# Side-chain swaps in a minibinder for prophage protein gp16

The starting design was a 76-residue helical minibinder that lay against its target, the Mu-like prophage protein gp16 of Desulfocurvibacter africanus, through its second and third helices. All structures and binding outcomes described here came from computational prediction, and none was measured.

Target sequence: MSTERRSLLAKIHVAKKQLGLSDDDYRTVLMEQFGQNSASYLTDGQLRKLVAHFRSLGWQDAPKARAKNDTHGRPSTLDSKRCDSRKRMMKKIEALLAEKGTDENGYIPWGYAASILKRQCGVERLEFASPEQLSGVIAALYRDAQRKGRETE

Starting design: SILRIMREVLREASPRQRRTARRLIRKYERLVRQGPSAENRRQIQVQLRLILTFFSRMKSPKIKRLVRELERLANN

Backbone model:
């Protein structure tokens, strides 16, 4: 087995795990895209296509430290072991973004909340905001929800 | 809505395709109901893209139109 093939198979194993794909989801991808029930039957070209497909699903090929290199703009505060007011406020922002995304049939990124923060306070990143500044972001998200007729919990 | 279109595709799918489609859609529904977290939103996006990929391989002109509408909603 070539070094490239070994590397591709390892990437596929890691990507499956990191994307949270069940065995059934994974088998569906293999059967639908390639007509195979195992990656061991795929050509090297097919393996490269599978890796590319996983990247299109959102897999990051070289995962960085989650807190510092989150490409979605996710604040590292959420990974803190301390449950303080800033972490609680970040969780509230997360909830409001998820509700907005569900209502709009899409995904609302952390950057949406960061843009509110920047407009209100000139602070570029949520993790650098004070509790008062985060409270302003929460209020803006709450007003948006009320304008759209959503009940917030 | 996204779920309504998915269910229309389910009705148009062949019996074999319908079994797989139903499993994929049920997972999407569970993820949406689990509530708001960044991790859950990521999983919803992964599941939606899996469903779009599966549906896009179906050859029916009606399904192709439904898939295009579903893609439009997913990008809003």
């Amino acid at each position: 087995m070539s070094t490239e093939r070994r590397s591709l198979l390892a990437k596929i194993h890691v990507a499956k795990k990191q994307l949270g794909l069940s065995d059934d989801d994974y088998r569906t991808v293999l059967m639908e895209q390639f007509g195979q029930n195992s990656a061991s039957y795929l050509t090297d070209g097919q393996l490269r296509k599978l890796v590319a497909h996983f990247r299109s699903l959102g897999w990051q090929d070289a995962p960085k430290a989650r807190a510092k290199n989150d490409t979605h703009g996710r604040p590292s505060t959420l990974d803190s072991k301390r449950c303080d007011s800033r972490k609680r406020m970040m969780k509230k922002i997360e909830a409001l973004l998820a509700e907005k995304g569900t209502d709009e049939n899409g995904y609302i990124p952390w950057g949406y909340a960061a843009s509110i923060l920047k407009r209100q306070c000139g602070v570029e990143r949520l993790e650098f905001a004070s509790p008062e500044q985060l409270s302003g972001v929460i209020a803006a998200l709450y007003r948006d929800a009320q304008r759209k007729g959503r009940e917030t919990e | 809505s996204i779920l309504r279109i998915m269910r229309e595709v389910l009705r148009e799918a062949s019996p074999r395709q319908r079994r797989t489609a139903r499993r994929l859609i049920r997972k999407y529904e569970r993820l949406v109901r689990q509530g708001p977290s960044a991790e859950n939103r990521r999983q919803i996006q992964v599941q939606l893209r899996l469903i779009l990929t599966f549906f896009s391989r179906m050859k029916s002109p009606k399904i192709k139109r439904l898939v295009r509408e579903l893609e439009r909603l997913a990008n809003n």

On binder helix 2, Arg23 and Lys27 formed salt bridges with target Asp25. Along helix 3, Val46, Arg49, Leu50, Thr53 and Phe54 rested on a surface that included target Leu19, Glu32, His53 and Leu57. Binder Arg41 lay against target Tyr107, and binder Arg57 paired with target Glu32. Each candidate was built on and compared with the best design so far, called the reference.

## Helix 2 and the binding face of helix 3

Leu24Met left the binder about as sticky toward the target in the prediction. Leu24, on helix 2, had only grazed target Asp25, and methionine made no lasting contact. Exchanging hydrophobic side chains at this marginal site seemed to matter little, and the swap was not kept.

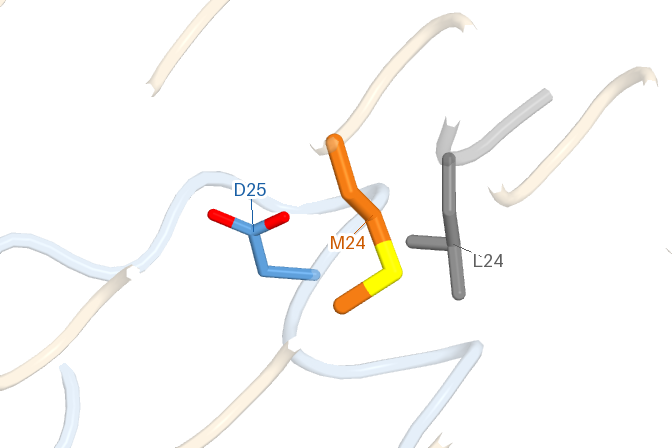
Leu24Met beside target Asp25, with the old side chain in gray, the new one in orange and target residues in blue. The close-ups each come from a single predicted structure, whose polar contacts are dashed; the discussion ignores those that don't recur across predictions.

Glu8Arg+Arg41Ile+Arg49Leu was predicted to make the binder far less potent than the reference, with no reliable binding mode. Glu8, on helix 1, had no target contact, whereas helix 3 residues Arg41 and Arg49 had leaned on target Tyr107 and Leu57. The shorter replacements may have lacked arginine's reach, although no swap was tested separately.

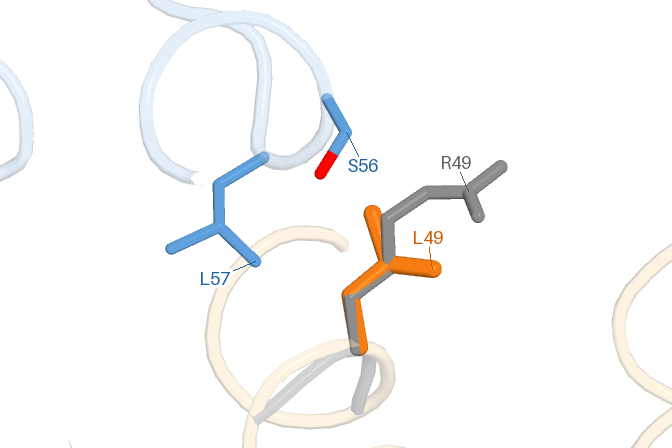
Overlay of Arg49Leu near target Ser56 and Leu57.

The Leu50Phe variant's predicted affinity increased. In the middle of helix 3, leucine had touched target Asp25 and Leu57, while phenylalanine lay against target Leu21, Asp25, Thr28 and Val29. The broad ring probably filled this partly nonpolar patch more completely. This candidate became the reference.

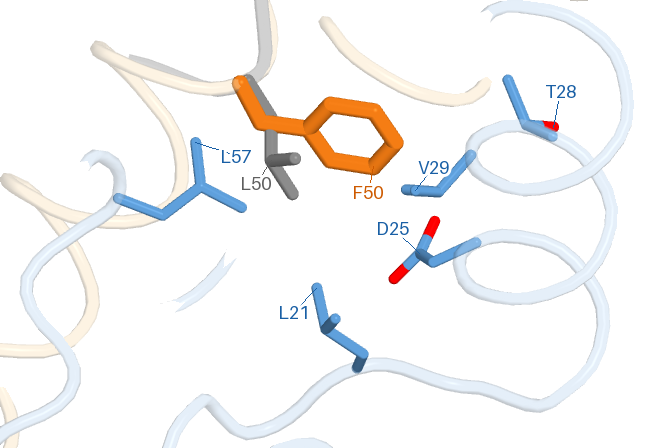
Overlay of Leu50Phe among target Leu21, Asp25, Thr28, Val29 and Leu57.

In the model, Glu39Gln+Gln43Ala+Arg49Val rendered the binder much less sticky, and its placement became uncertain. On helix 3, Glu39 had been clear of the target, but Gln43 and Arg49 had hydrogen-bonded to the backbone of target Gln18 and Leu57, respectively. Alanine and valine side chains cannot make such bonds, which may explain the loss.

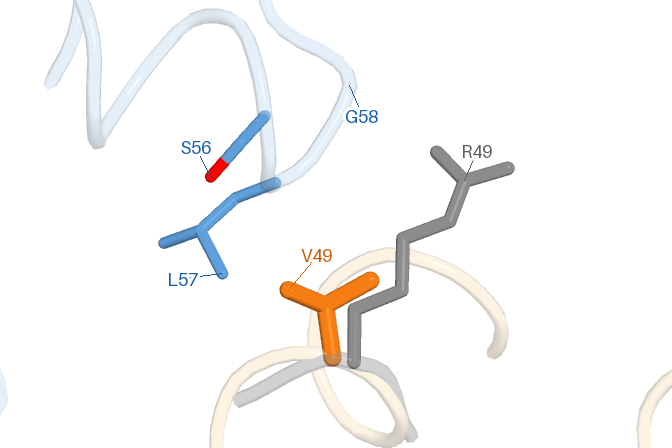
Overlay of Arg49Val near target Ser56, Leu57 and Gly58.

Arg23Met+Val46Ser+Arg57Glu gave far lower predicted potency and no dependable pose. Together the swaps removed the binder's Arg23 salt bridge to target Asp25, made the residue facing target Leu19 polar, and put a negative charge where Arg57 had met target Glu32. Any of these could have contributed.

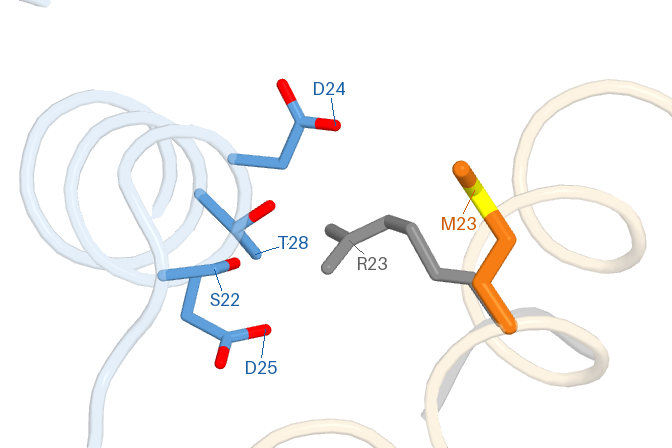
Overlay of Arg23Met near target Ser22, Asp24, Asp25 and Thr28.

The computed affinity of Lys27Met+Phe50Tyr+Arg57Asn fell sharply, and the model could not settle on a complex. Methionine could reproduce neither Lys27's salt bridge to target Asp25 nor its hydrogen bond to the target Gly20 backbone. Tyrosine added a hydroxyl to the ring facing target Leu21 and Val29, and asparagine shortened the reach toward target Glu32. The three effects could not be separated.

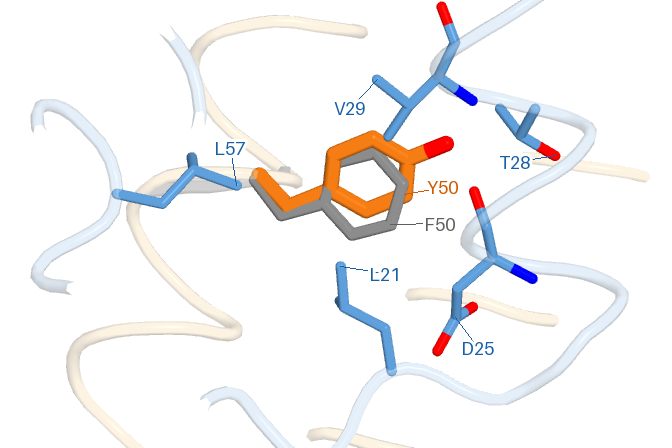
Overlay of Phe50Tyr among target Leu21, Asp25, Thr28, Val29 and Leu57.

## The surface around target Thr28 and Glu32

Thr20Asn+Phe54Asp made the binder far less sticky in the prediction, leaving no trustworthy pose. Thr20, on helix 2, had only brushed target Thr28, while Phe54, on helix 3, had covered target Thr28 and Glu32. Trading that ring for a carboxylate beside a glutamate was the likelier cause, though it was not isolated.

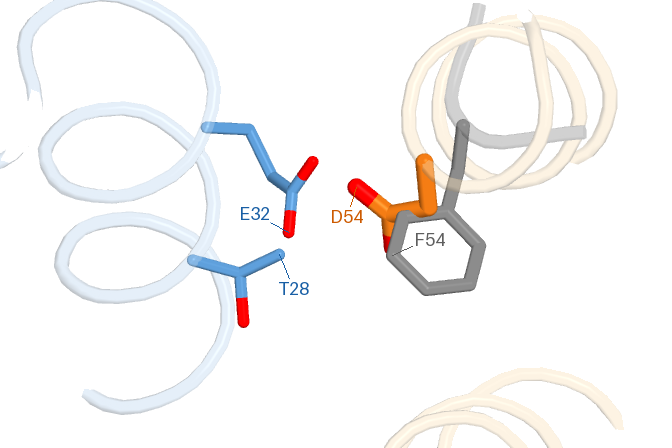
Overlay of Phe54Asp beside target Thr28 and Glu32.

Lys27Phe+Phe54Ile+Arg57Lys was expected to be much less potent than the reference and could not be placed reliably. Phenylalanine removed the charge facing target Asp25, and isoleucine offered target Thr28 and Glu32 a smaller, branched surface. Lysine preserved the positive charge near target Glu32. The result applied only to the combination.

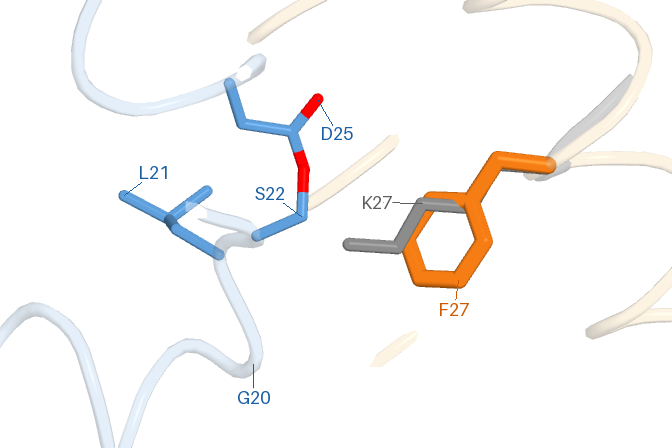
Overlay of Lys27Phe near target Gly20, Leu21, Ser22 and Asp25.

The Ala38Lys+Phe54Trp variant's modelled affinity decreased greatly. Binder position 38, on helix 3, made no steady contact before or after, and tryptophan touched target Thr28 and Glu32 just as phenylalanine had. The binder shifted, perhaps to accommodate the larger ring, but the contacts did not explain the loss.

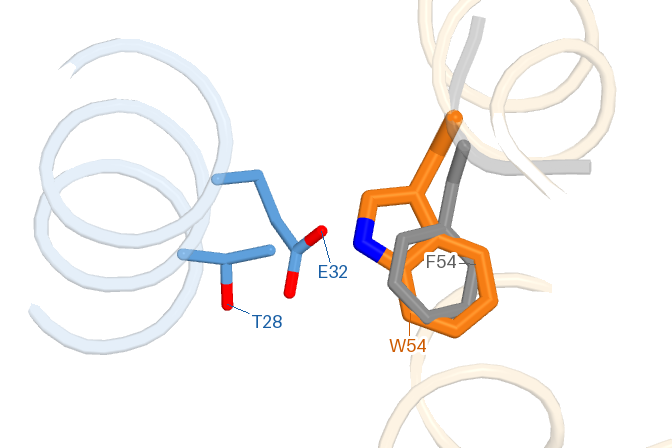
Phe54Trp beside target Thr28 and Glu32.

## The flank along target Gly101 to Trp110

Gln43Arg+Ile44Val rendered the binder stickier in the prediction. Arginine gave up glutamine's hydrogen bond to the target Gln18 backbone and only skimmed target Lys17, Leu19 and Gly20. Next to it on helix 3, valine met target Tyr107, which isoleucine had not steadily touched.

The binder also moved, bringing its Val32 onto target Gly101 and Gly106 and its Pro36 onto target Trp110. This added packing plausibly outweighed the lost bond, though neither swap alone could be credited. Both entered the new reference.

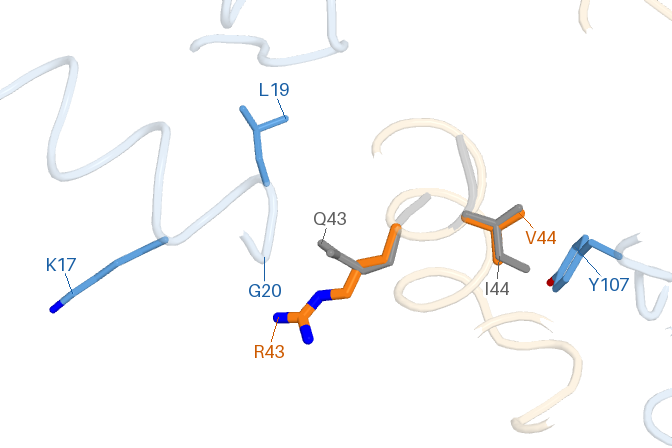
Overlay of Gln43Arg+Ile44Val with target Lys17, Leu19, Gly20 and Tyr107.

Leu3Met+Lys27Ala+Tyr28Asp lowered predicted potency drastically, with no well-defined complex. Binder Leu3, on helix 1, had rested on target Asn105, and binder Tyr28, on helix 2, had lightly touched target Asn105 and Gly106. Alanine also removed Lys27's bonds to target Gly20 and Asp25, so two parts of the interface may have suffered at once.

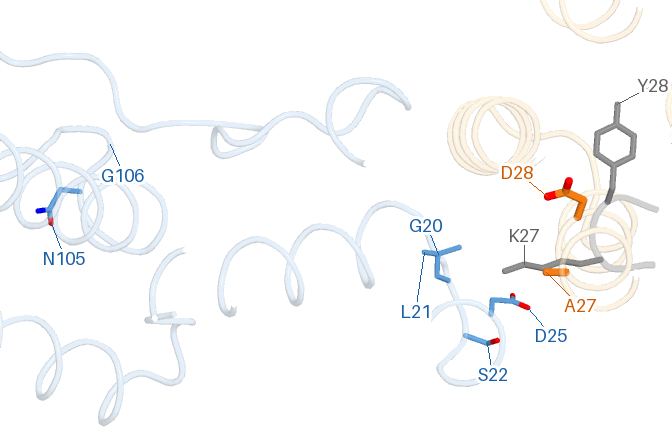
Lys27Ala+Tyr28Asp with target Gly20, Asp25, Asn105 and Gly106.

Computed affinity decreased with Tyr28Val. Valine lost tyrosine's light contact with the target loop, and the binder shifted. Its Thr20 and Phe50 gained packing on target Thr28 and Leu57, but Lys27 lost its bond to target Gly20, and Val32 left target Gly101 and Gly106. Tyrosine therefore seemed to help position the binder despite touching the target so little.

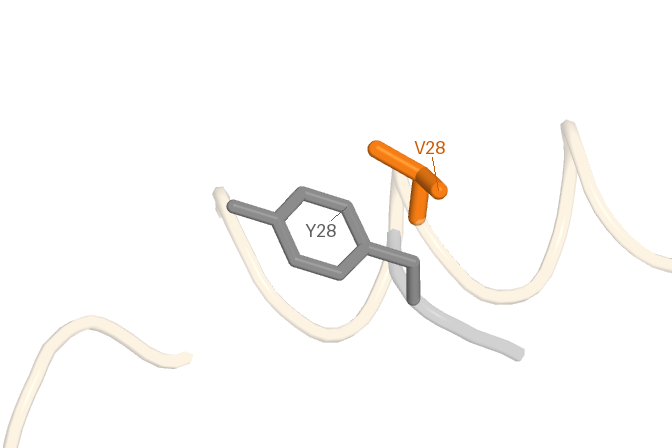
Overlay of Tyr28Val, with no target residue near enough to be drawn.

## Helix 2 opposite target Asp25 and Asn105

In the model, Lys27Arg left the binder far less sticky and without a credible pose. The positive charge remained, so charge alone was apparently insufficient. Lysine's compact amino group may have fitted between target Asp25 and the target Gly20 backbone in a way that the broad, flat guanidinium could not.

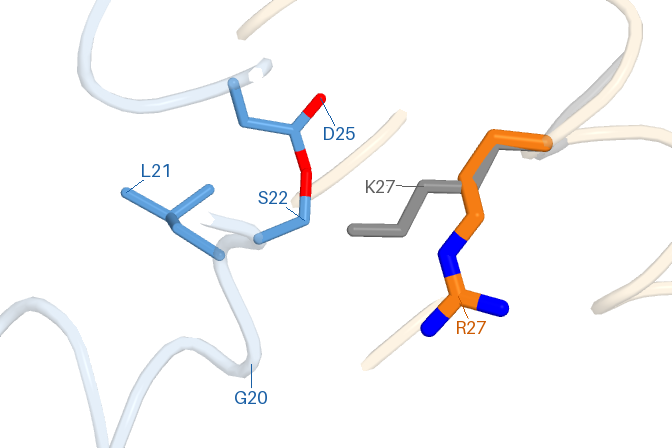
Overlay of Lys27Arg near target Gly20, Leu21, Ser22 and Asp25.

Arg23Ile was predicted to be far less potent than the reference, and its position on the target was unresolved. Arginine had lain along target Asp24, paired with Asp25 and hydrogen-bonded to Thr28. Isoleucine has neither charge nor a side-chain hydrogen-bond donor, so this single swap suggested that the acidic patch needed a long, basic partner.

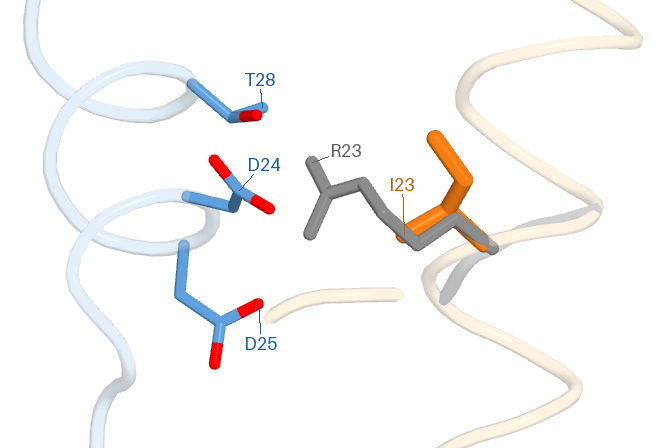
Overlay of Arg23Ile near target Asp24, Asp25 and Thr28.

The Tyr28Leu variant's predicted affinity dropped steeply. Leucine did not keep tyrosine's contact with target Asn105 and Gly106. As the binder moved, its Val32 parted from target Gly101 and Gly106, and its Pro36 from target Tyr107. As with valine, an aliphatic side chain seemed unable to support this flank, though the contacts did not show why leucine fared worse.

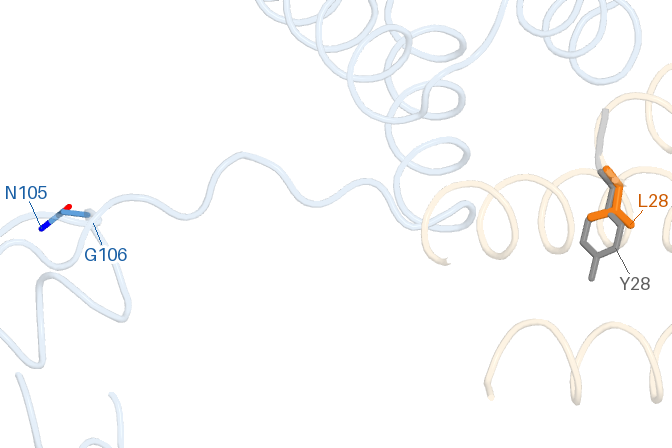
Tyr28Leu near target Asn105 and Gly106.

## The target helix from Asp25 to Gln33 and its surroundings

Phe50Leu+Arg57Gln made the binder less sticky in the prediction. Leucine kept only target Asp25 among the ring's partners. Glutamine lost arginine's salt bridge and backbone hydrogen bond with target Glu32, merely brushing Glu32 and Gln33. A new hydrogen bond from binder Arg41 to target His72 did not make up the difference. The decline fitted the earlier gain from Leu50Phe, although glutamine may have contributed.

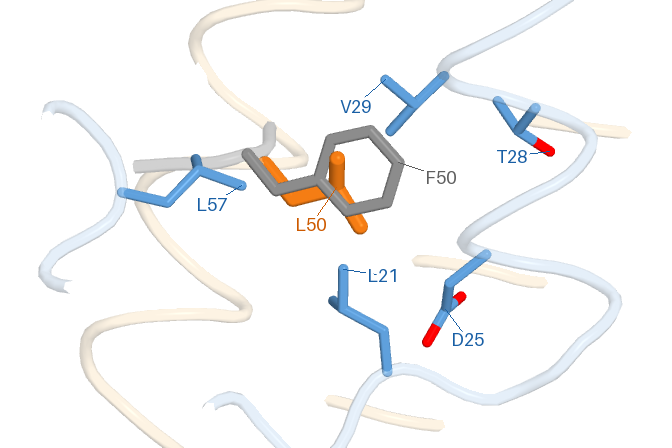
Phe50Leu among target Leu21, Asp25, Thr28, Val29 and Leu57.

Thr20Ile+Lys27Arg gave much lower modelled potency and no convincing binding mode. Isoleucine replaced a binder residue that had scarcely touched target Thr28, while arginine again replaced the lysine bridging target Gly20 and Asp25. Lys27Arg alone had done similar harm, and Thr20Ile did not rescue it.

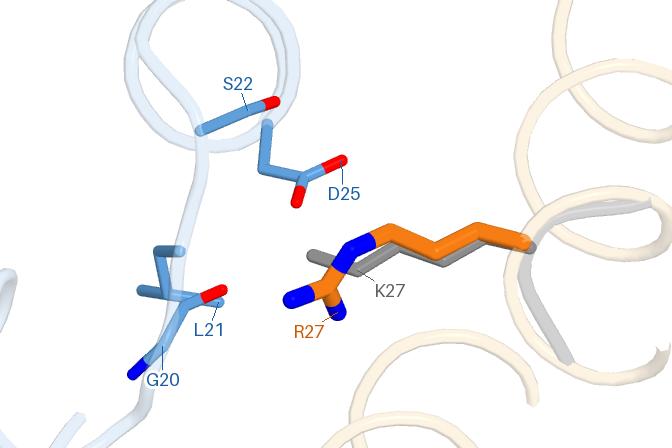
Overlay of Lys27Arg near target Gly20, Leu21, Ser22 and Asp25.

The predicted affinity of Arg33Ser+Thr53Ser+Arg57Lys increased. On helix 2, Arg33 had rested on target Thr102, whereas serine just reached target Ala98 and Thr102. On helix 3, Ser53 loosened threonine's contact with target His53 and grazed target Gln33. Lys57 only skimmed target Glu32 and Gln33, without arginine's bonds.

Binder Arg41 gained packing on target His72, but the lighter contacts at all three sites did not explain the improvement. Smaller side chains may have eased crowding at the rim. The swaps were carried forward together as the reference.

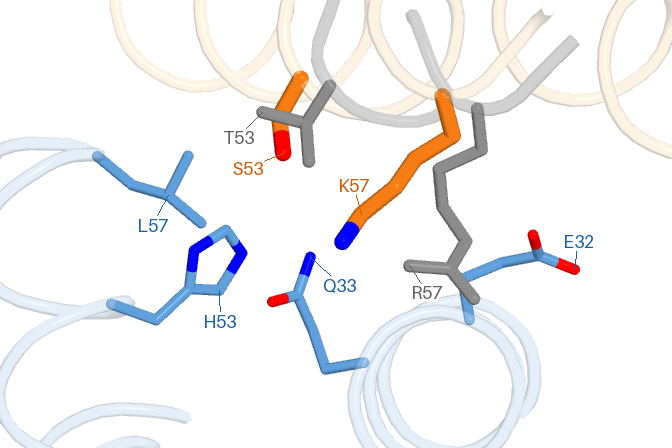
Arg57Lys+Thr53Ser with target Glu32, Gln33, His53 and Leu57.

Phe50Asn rendered the binder far less sticky in the model, with no reliable placement. A small polar amide replaced the ring that had covered target Leu21, Asp25, Thr28 and Val29. It probably left the nonpolar part of this patch unfilled, consistent with phenylalanine's advantage over leucine.

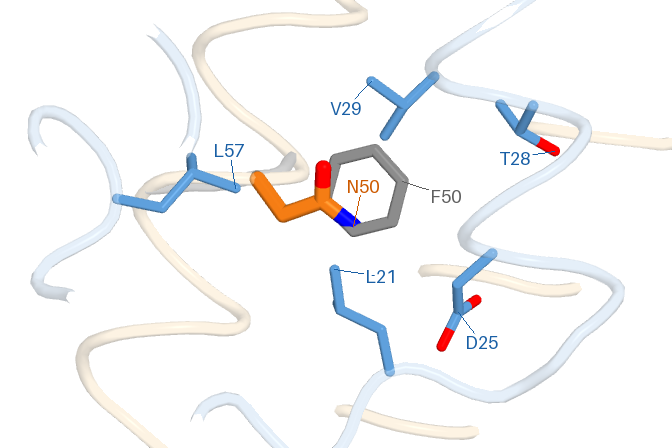
Overlay of Phe50Asn among target Leu21, Asp25, Thr28, Val29 and Leu57.

## The resulting design and the target's preferences

The best design carried Arg33Ser+Gln43Arg+Ile44Val+Leu50Phe+Thr53Ser+Arg57Lys. It was predicted to bind far better than the starting design, and its interface was modelled with confidence.

Final design: SILRIMREVLREASPRQRRTARRLIRKYERLVSQGPSAENRRRVQVQLRFILSFFSKMKSPKIKRLVRELERLANN

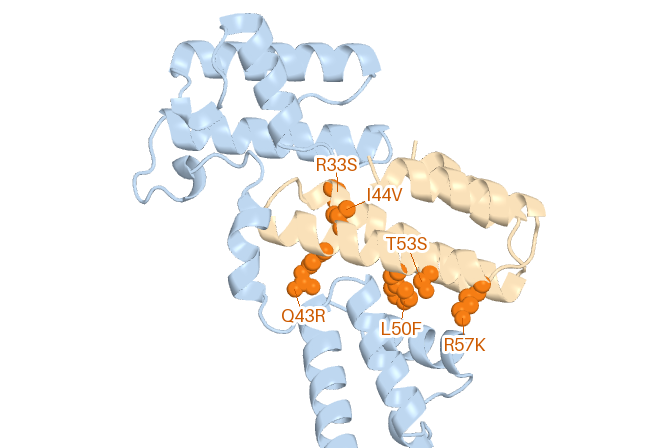
The final complex, with the target in pale blue, the binder in pale orange and side chains that differ from the start as orange spheres.

The predictions favored two basic binder residues at target Asp25: Arg23, which also bonded to target Thr28, and specifically lysine at position 27, which also reached the target Gly20 backbone. Beside them, they favored phenylalanine at binder position 50 to cover target Leu21 and Val29. Binder Phe54 on target Thr28 and Glu32, Val46 on target Leu19 and Arg49 on target Leu57 also appeared worth keeping, although each was changed only alongside other residues.

On the flank, the favored arrangement placed binder Val32 on target Gly101 and Gly106, Pro36 against target Tyr107 and Trp110, and Arg41 on target His72 and Tyr107. Binder Tyr28 appeared to support this seating, and binder Leu3 and Arg7 engaged target Asn105. At the rim, serines at binder positions 33 and 53 with lysine at 57 were favored as a set, so a salt bridge to target Glu32 seemed dispensable.

The predictions argued most clearly against an aliphatic residue at binder position 23 or 28, a small polar one at 50, and any tested replacement of Lys27, even one that kept its charge.